A tryptophan, the only one in the target chain, lay on the largely helical surface where a nanobody was modelled against an HNH domain-containing protein from Pseudomonadota. Nothing was tested at the bench, so all structures and effects on binding were computed rather than measured.

Target sequence: MGLKRTEHFGVCTCCGRNTALTFHHLIPRKLHRRTAFKKKYSREELNQGIAVCRSCHNGIHDLYTEMQLAKQFASLTALLADPALQLHFAWVAKQK

Starting nanobody: EVQLVESGGRLVRTGGSLRLSCAASGFTFSSALMGWFRQAPGKEREVVAAIDRSGGMITHASFVKGRFTISRDNAKNTVYLQMNSLKPEDTAVYYCAALRRRYSTPGRRVLYWGQGTQVTVSS

Modelled complex:
């Protein structure tokens, strides 16, 4: 049998809950193969991301396309300043 | 067409109270996450409070700390913000916001805004 996976738990960067975390690439991974992104960004820059709970992560992709995320929301500061995400993250913060 | 119309903003003295209303039309109100935002001069728009579709889940920004209460009446398609113990720092334009899915593909949620109502708190 395989070994049990260790889940990562901690404080969600977006809502502040202490819960299971996922990784959100600030420049979404689907775009890393595109020539324009390979030319513009280093591997280190493309691999930057934040630890967020599933609900916050899902909300980011529910609100914005991968290209919008890469062009307009490629930083934590930009994500946290967006009013639609603010409303979603505030709502998530009260979930169990 | 989605419409959010805020009302109730006015000039009040420090320590006073004020109730804002937001009448919603053009969508299924009970399907939307609703919120209040504010924007003071020279500052960015910031979330004040949010309320889920049923009204069962409410959050307020930390700076509110017990002074404001968001509520909704789904029968009247209205969301409210009760503001108590008002301070000059609460002076801002207050905006009602609705987060709901569009009918179009890919089914993404979109944030809709009202035009805002001015709250001014004097010393």
């Amino acid at each position: 049998m395989g070994l049990k996976r260790t889940e990562h738990f901690g404080v969600c960067t977006c809502c502040g809950r202490n819960t299971a975390l996922t990784f959100h690439h600030l420049i979404p991974r689907k775009l890393h193969r595109r020539t324009a992104f390979k030319k513009k960004y280093s591997r280190e820059e493309l691999n930057q991301g934040i630890a967020v709970c599933r609900s916050c992560h899902n909300g980011i992709h529910d609100l914005y396309t991968e290209m919008q995320l890469a062009k307009q929301f490629a930083s934590l500061t930009a994500l946290l300043a967006d009013p639609a995400l603010q409303l979603h993250f505030a709502w998530v913060a009260k979930q169990k | 067409e989605v419409q959010l119309v805020e009302s109730g903003g006015r000039l009040v003295r420090t320590g006073g109270s004020l109730r804002l209303s937001c009448a919603a039309s053009g969508f299924t109100f009970s399907s939307a996450l609703m919120g209040w935002f504010r924007q003071a001069p020279g500052k960015e728009r910031e979330v004040v409070a949010a309320i889920d579709r049923s009204g069962g889940m409410i959050t307020h920004a930390s700076f509110v700390k017990g002074r404001f209460t968001i509520s909704r009446d789904n029968a009247k398609n209205t969301v409210y913000l009760q503001m108590n113990s008002l301070k000059p720092e609460d002076t801002a334009v207050y905006y009602c916001a609705a987060l709901r899915r569009r009918y179009s593909t890919p089914g993404r949620r979109v944030l809709y805004w009202g035009q805002g109502t001015q709250v001014t708190v004097s010393s």

Numbering ran sequentially along each chain, not by an antibody scheme. At the start, the nanobody's CDR1 and CDR2 loops covered the helix bearing target Leu87, Trp91 and Lys94, its framework met target Pro83, and arginines in CDR3 reached target Asp62 and its neighbours. All replacements were made in the nanobody, each time in the baseline, meaning the best design so far.

The first variant combined Leu33Phe and Met57Val. Leu33 in CDR1 had rested against target Leu87 and Trp91, and Met57 in CDR2 against target Lys94 and Gln95. Its predicted affinity came out behind the baseline. No reliable binding geometry emerged, leaving the larger ring and the shorter, branched valine both possible causes.

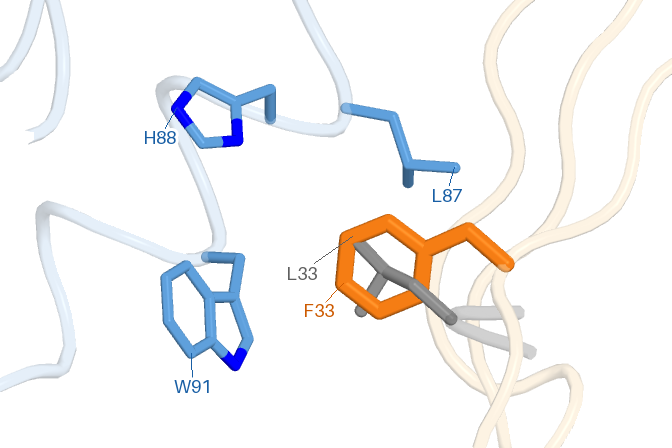
Leu33Phe near target Leu87, His88 and Trp91, with the old side chain gray, the new one orange and target residues blue. These views use one predicted model apiece and draw its polar contacts as dashes; only those that persist from model to model count as bonds in the text.

Met57Ile was paired with Arg109Leu, which removed a CDR3 salt bridge to target Asp62 and a hydrogen bond to target His88. The pair shifted predicted binding favorably and was carried forward. Ile57 kept contact with target Lys94, while Leu109 lay against target Asp62 and Leu63 and formed a backbone-to-backbone hydrogen bond with Asp62. Nanobody Leu99 gained contact with target His88, and nanobody Val47 lost its backbone hydrogen bond to target Gln86. Nonpolar packing and backbone pairing may have outweighed the lost salt bridge, although neither replacement was tested alone.

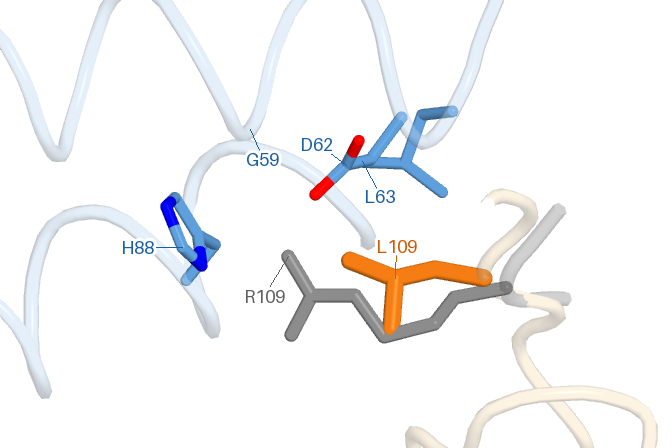
Arg109Leu with target Gly59, Asp62, Leu63 and His88.

Ile57Ser and Ala97Tyr changed a residue touching target Lys94 and a CDR3 alanine with no lasting target contact. The model returned a large loss in affinity and could not place the nanobody with confidence. Serine may have offered too little nonpolar surface, or tyrosine may have crowded the base of CDR3.

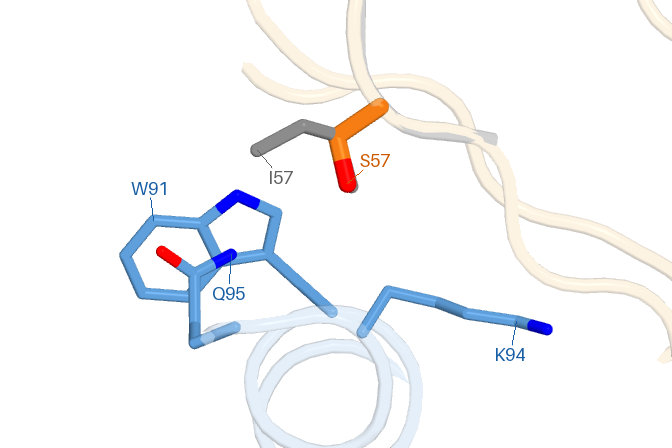
Ile57Ser, laid onto the baseline pose, with target Trp91, Lys94 and Gln95.

Arg101His and Arg108Gln replaced CDR3 arginines, the former salt-bridged to target Asp62 and the latter hydrogen-bonded to the backbone of target His61. Computed affinity came out about even, and the baseline was kept. In a different pose, His101 hydrogen-bonded to target His88 and leaned on Trp91, while Gln108 grazed target Asn58 and Asp62. The new contacts plausibly compensated for the old.

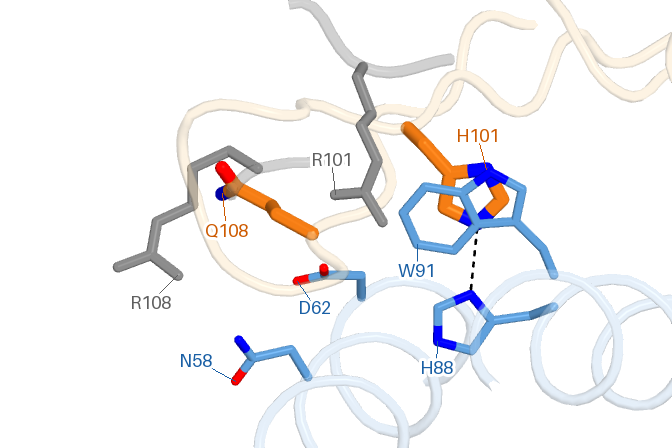
Arg108Gln and Arg101His with target Asn58, Asp62, His88 and Trp91, the old binder laid onto the new pose.

Gly107Lys added a side chain where CDR3 only brushed target Asp62. It left predicted binding about where it was and was not kept. Lysine made equally marginal contact, with no salt bridge, suggesting that a nearby opposite charge was not enough.

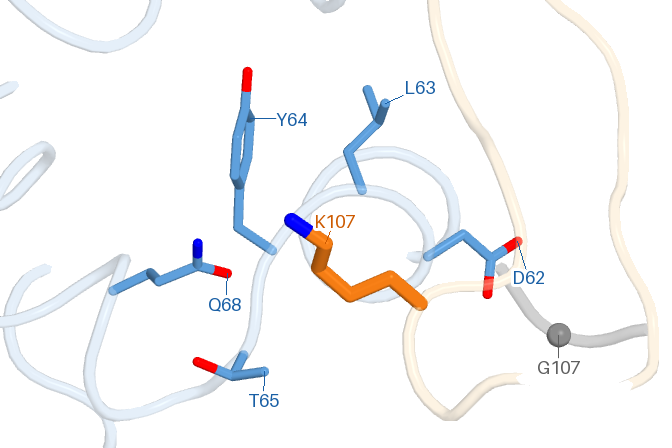
Gly107Lys with target Asp62, Leu63, Tyr64, Thr65 and Gln68, the old binder laid onto the new pose.

Leu33Ile altered the CDR1 residue lying against target Leu87 and Trp91. The prediction was a large loss in affinity, with no dependable pose. Isoleucine matches leucine in size but branches nearer the backbone, so this position appeared to depend on shape as well as hydrophobicity.

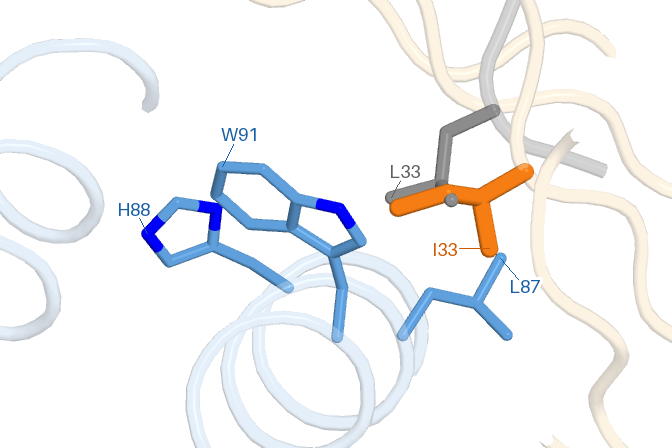
Leu33Ile beside target Leu87, His88 and Trp91.

Arg53Asn and Val110Ser changed a CDR2 arginine without stable target contact and a CDR3 valine that skimmed target Leu63. Modelled affinity fell behind the baseline. Neither new residue engaged the target steadily, and the contacts offered little explanation.

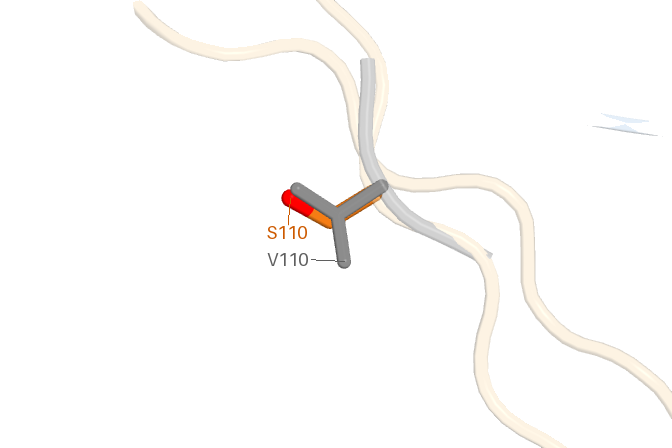
Val110Ser, the old binder laid onto the new pose, with no target residue close enough to draw.

Ile58Thr put a polar group at a CDR2 position in faint contact with target Lys94. Expected binding stayed about level, and isoleucine was retained. Threonine's contact was just as faint, so there was probably little packing to lose in this baseline.

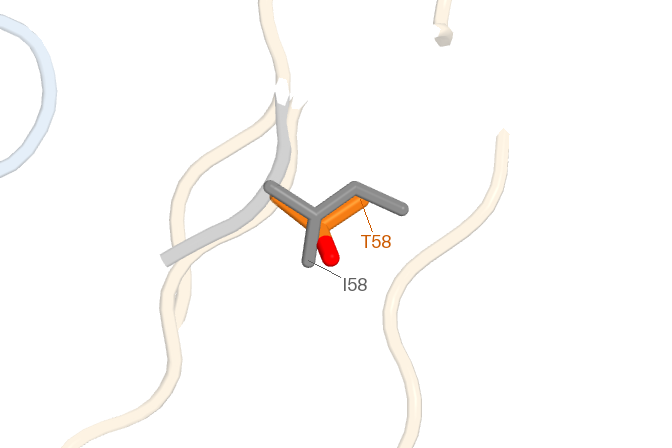
Ile58Thr, with no target residue near enough to show.

Thr59Val came with Tyr103Arg. Thr59 in CDR2 had touched target Ala90 and Lys94 and hydrogen-bonded to the Ala90 backbone, whereas Tyr103 in CDR3 had no regular target partner. The variant showed a predicted gain in affinity and became the baseline. Val59 kept the packing without the hydrogen bond, and Arg103 made no lasting contact. Valine may have better suited the alanine methyl and the lysine's hydrocarbon stem, but an indirect contribution from Arg103 could not be excluded.

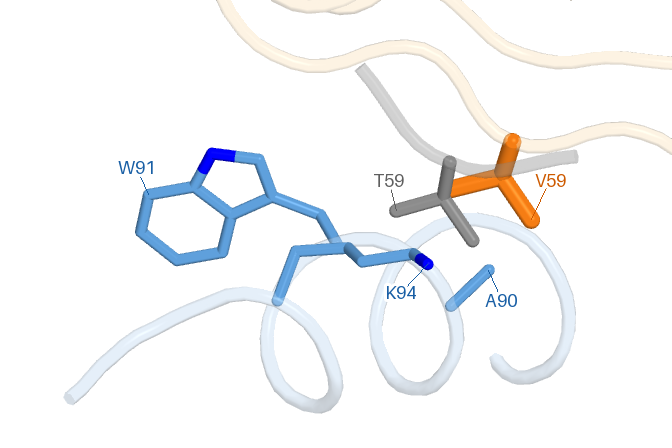
Thr59Val with target Ala90, Trp91 and Lys94.

Ile57Trp and Gly107Lys enlarged the residues resting on target Lys94 and grazing target Asp62, respectively. Predicted affinity came out behind the baseline, although both kept their partners. Since Gly107Lys alone had been about neutral earlier, the bulky, rigid tryptophan was the likelier cause.

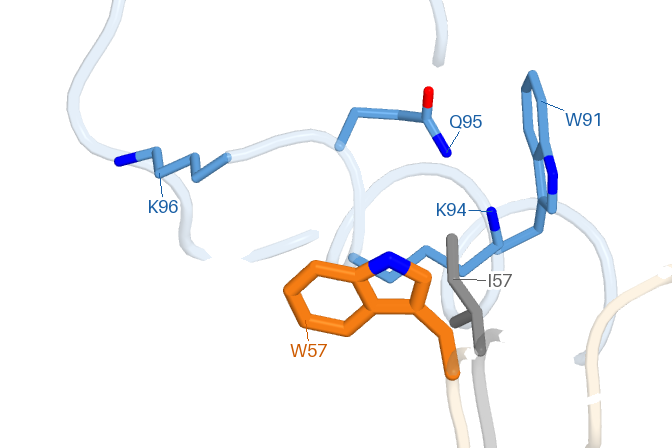
Ile57Trp with target Trp91, Lys94, Gln95 and Lys96.

Ile58Gln and Arg108Val replaced a residue at the edge of target Lys94 and the arginine bonded to the target His61 backbone. Together they shifted computed binding very unfavorably, and the pose became uncertain. Valine's side chain cannot donate a hydrogen bond, a possible reason, though the glutamine may also have contributed.

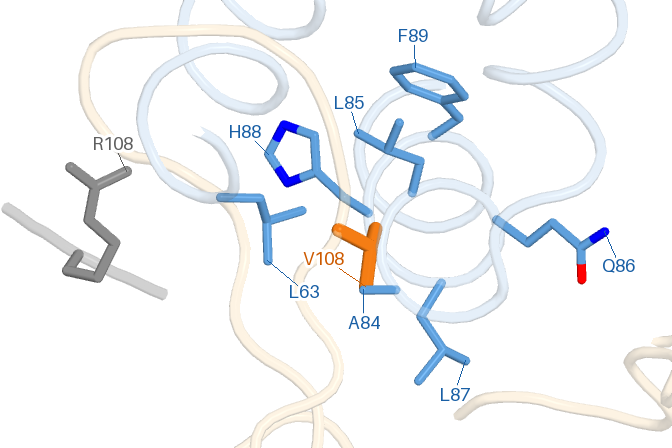
Arg108Val, laid onto the baseline pose, with target Leu63 and Ala84 through Phe89.

Arg53Ile changed a CDR2 residue that by now lightly touched target Trp91. The model indicated a loss in affinity. Isoleucine made no persistent contact, but losing so faint an interaction did not clearly explain the result.

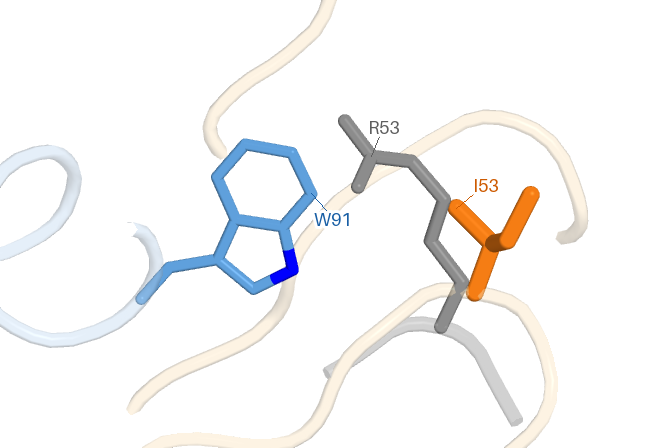
Arg53Ile near target Trp91.

Arg101Asn and Arg108Ile removed the salt bridge to target Asp62 and the hydrogen bond to the target His61 backbone. Predicted affinity came out far behind the baseline, without a trustworthy pose. Unlike the earlier histidine and glutamine, these residues apparently found no compensating arrangement.

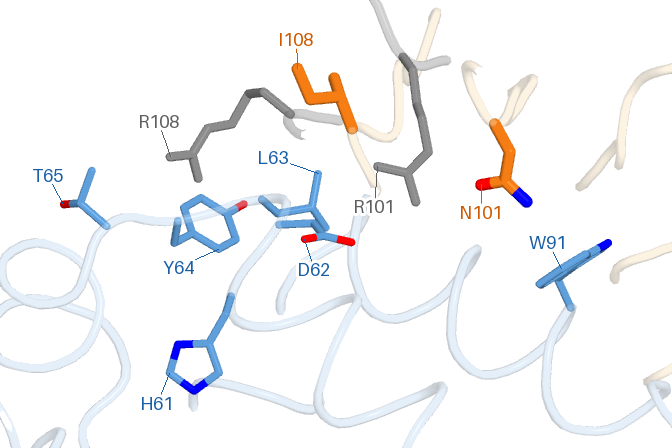
Arg108Ile and Arg101Asn with target His61 through Thr65 and Trp91.

Ala97His and Leu109His replaced an alanine now just reaching target Leu87 and the leucine seated against target Asp62 and Leu63. The pair moved modelled binding sharply for the worse, and no pose was well defined. A polar ring may have suited target Leu63 poorly, or the alanine's position may have lacked room.

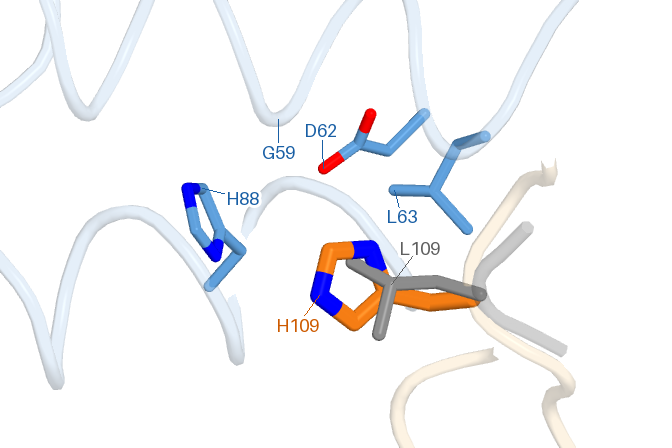
Leu109His, laid onto the baseline pose, with target Gly59, Asp62, Leu63 and His88.

Ile57Met restored the starting residue where isoleucine lay against target Lys94. It gave a predicted gain in affinity and was carried forward. Met57 itself only brushed that lysine, but nanobody Ile58 now settled against target Ala90, Trp91 and Lys94. Meanwhile, nanobody Val59 lost contact with target Ala90 and Lys94, and nanobody Leu33 with target Leu87. The flexible, unbranched methionine probably helped indirectly by letting CDR2 reseat.

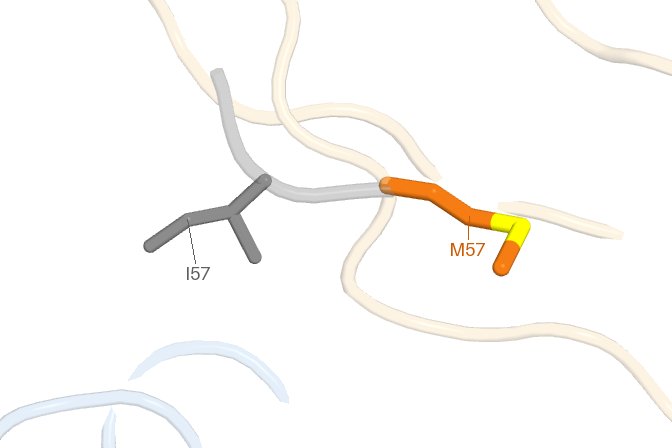
Ile57Met, the old binder laid onto the new pose, with no target residue within drawing range.

Pro106Gly changed a CDR3 residue that had no consistent target contact. Computed affinity came out about even, and proline stayed. Glycine also lacked a partner, and the loop seemed not to need proline's rigidity.

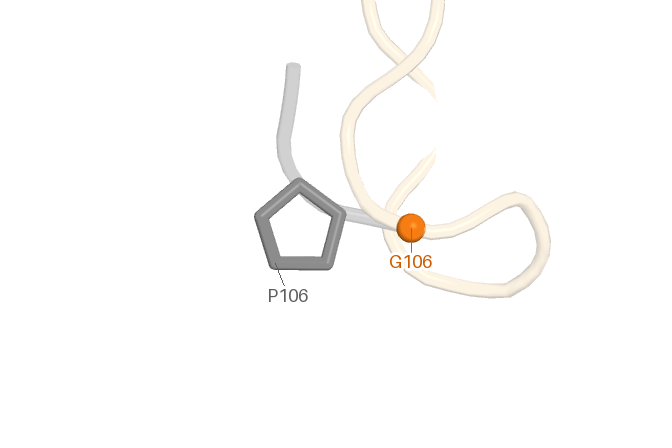
Pro106Gly, with no target residue close enough to draw.

Arg108Ser and Leu109Phe replaced the arginine bonded to the target His61 backbone and the leucine now touching target Asp62, Leu63 and His88. They shifted predicted binding very unfavorably, leaving the nanobody's placement unresolved. Serine may have been too short to reach, phenylalanine too large to fit, or both.

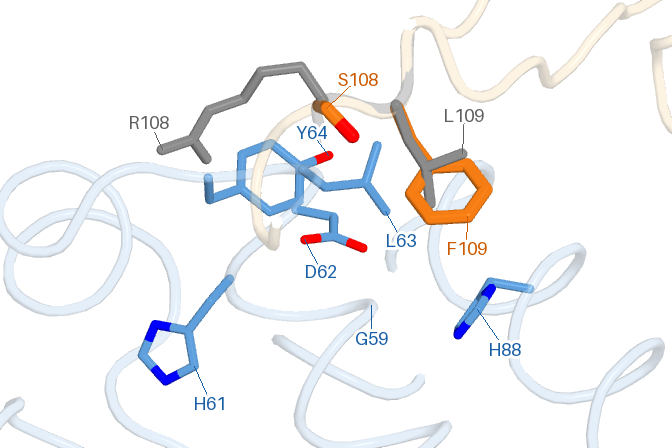
Leu109Phe and Arg108Ser, laid onto the baseline pose, with target Gly59, His61 through Tyr64 and His88.

Leu33Ile and Leu109Gly changed the leucine against target Trp91 and the one against target Asp62, Leu63 and His88. The prediction was a large loss in affinity. In a shifted pose, Ile33 touched target Leu87 and Trp91, while Gly109 kept only the backbone hydrogen bond to target Asp62. Nanobody Ile58 lost its packing, as nanobody Asp52 and Val59 returned to that target helix. Leu33Ile alone had already been very costly, so the effect of the glycine could not be separated.

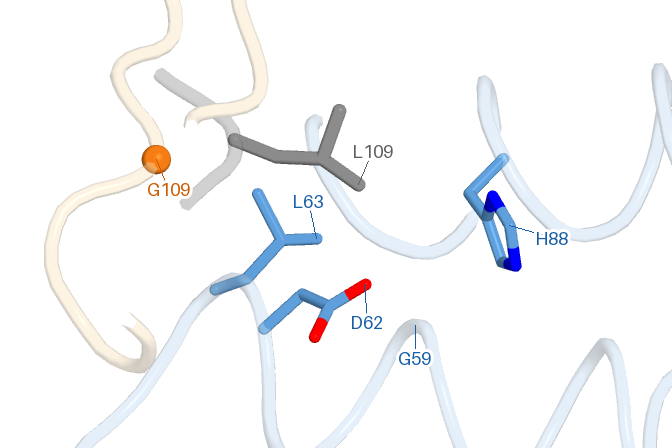
Leu109Gly with target Gly59, Asp62, Leu63 and His88.

The best design overall was the baseline established by Ile57Met. It differed from the start by Thr59Val, Tyr103Arg and Arg109Leu, with far better predicted binding and a confidently modelled interface.

Final nanobody: EVQLVESGGRLVRTGGSLRLSCAASGFTFSSALMGWFRQAPGKEREVVAAIDRSGGMIVHASFVKGRFTISRDNAKNTVYLQMNSLKPEDTAVYYCAALRRRRSTPGRLVLYWGQGTQVTVSS

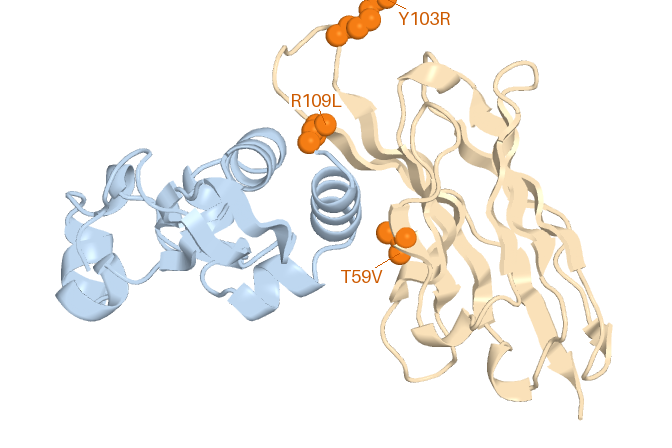
The final complex, with the target pale blue, the nanobody pale orange and side chains that differ from the start as orange spheres.

Overall, the predictions favored closely fitted nonpolar side chains along the target's helices: nanobody Leu33 on target Trp91, Ile58 on target Ala90, Trp91 and Lys94, Leu99 on target Leu87 and His88, and Leu109 beside target Leu63, its backbone bonded to Asp62. Nanobody Phe37, Leu111 and Trp113 covered target Pro83 but were never varied. Flexible methionine was preferred at nanobody position 57, while Val59 and Arg103 were supported only as a pair.

At the polar edge, the favored design used nanobody Arg101 to pair with target Asp62 and Arg108 to reach the target His61 backbone, although histidine and glutamine together did about as well in another pose. The predictions argued directly against isoleucine at nanobody positions 33 and 53. On the weaker evidence of combined replacements, they also disfavored aromatic residues at 33 and 57, serine or valine at 57, bulky residues at 97, short or nonpolar side chains at 108, and histidine, phenylalanine or glycine at 109.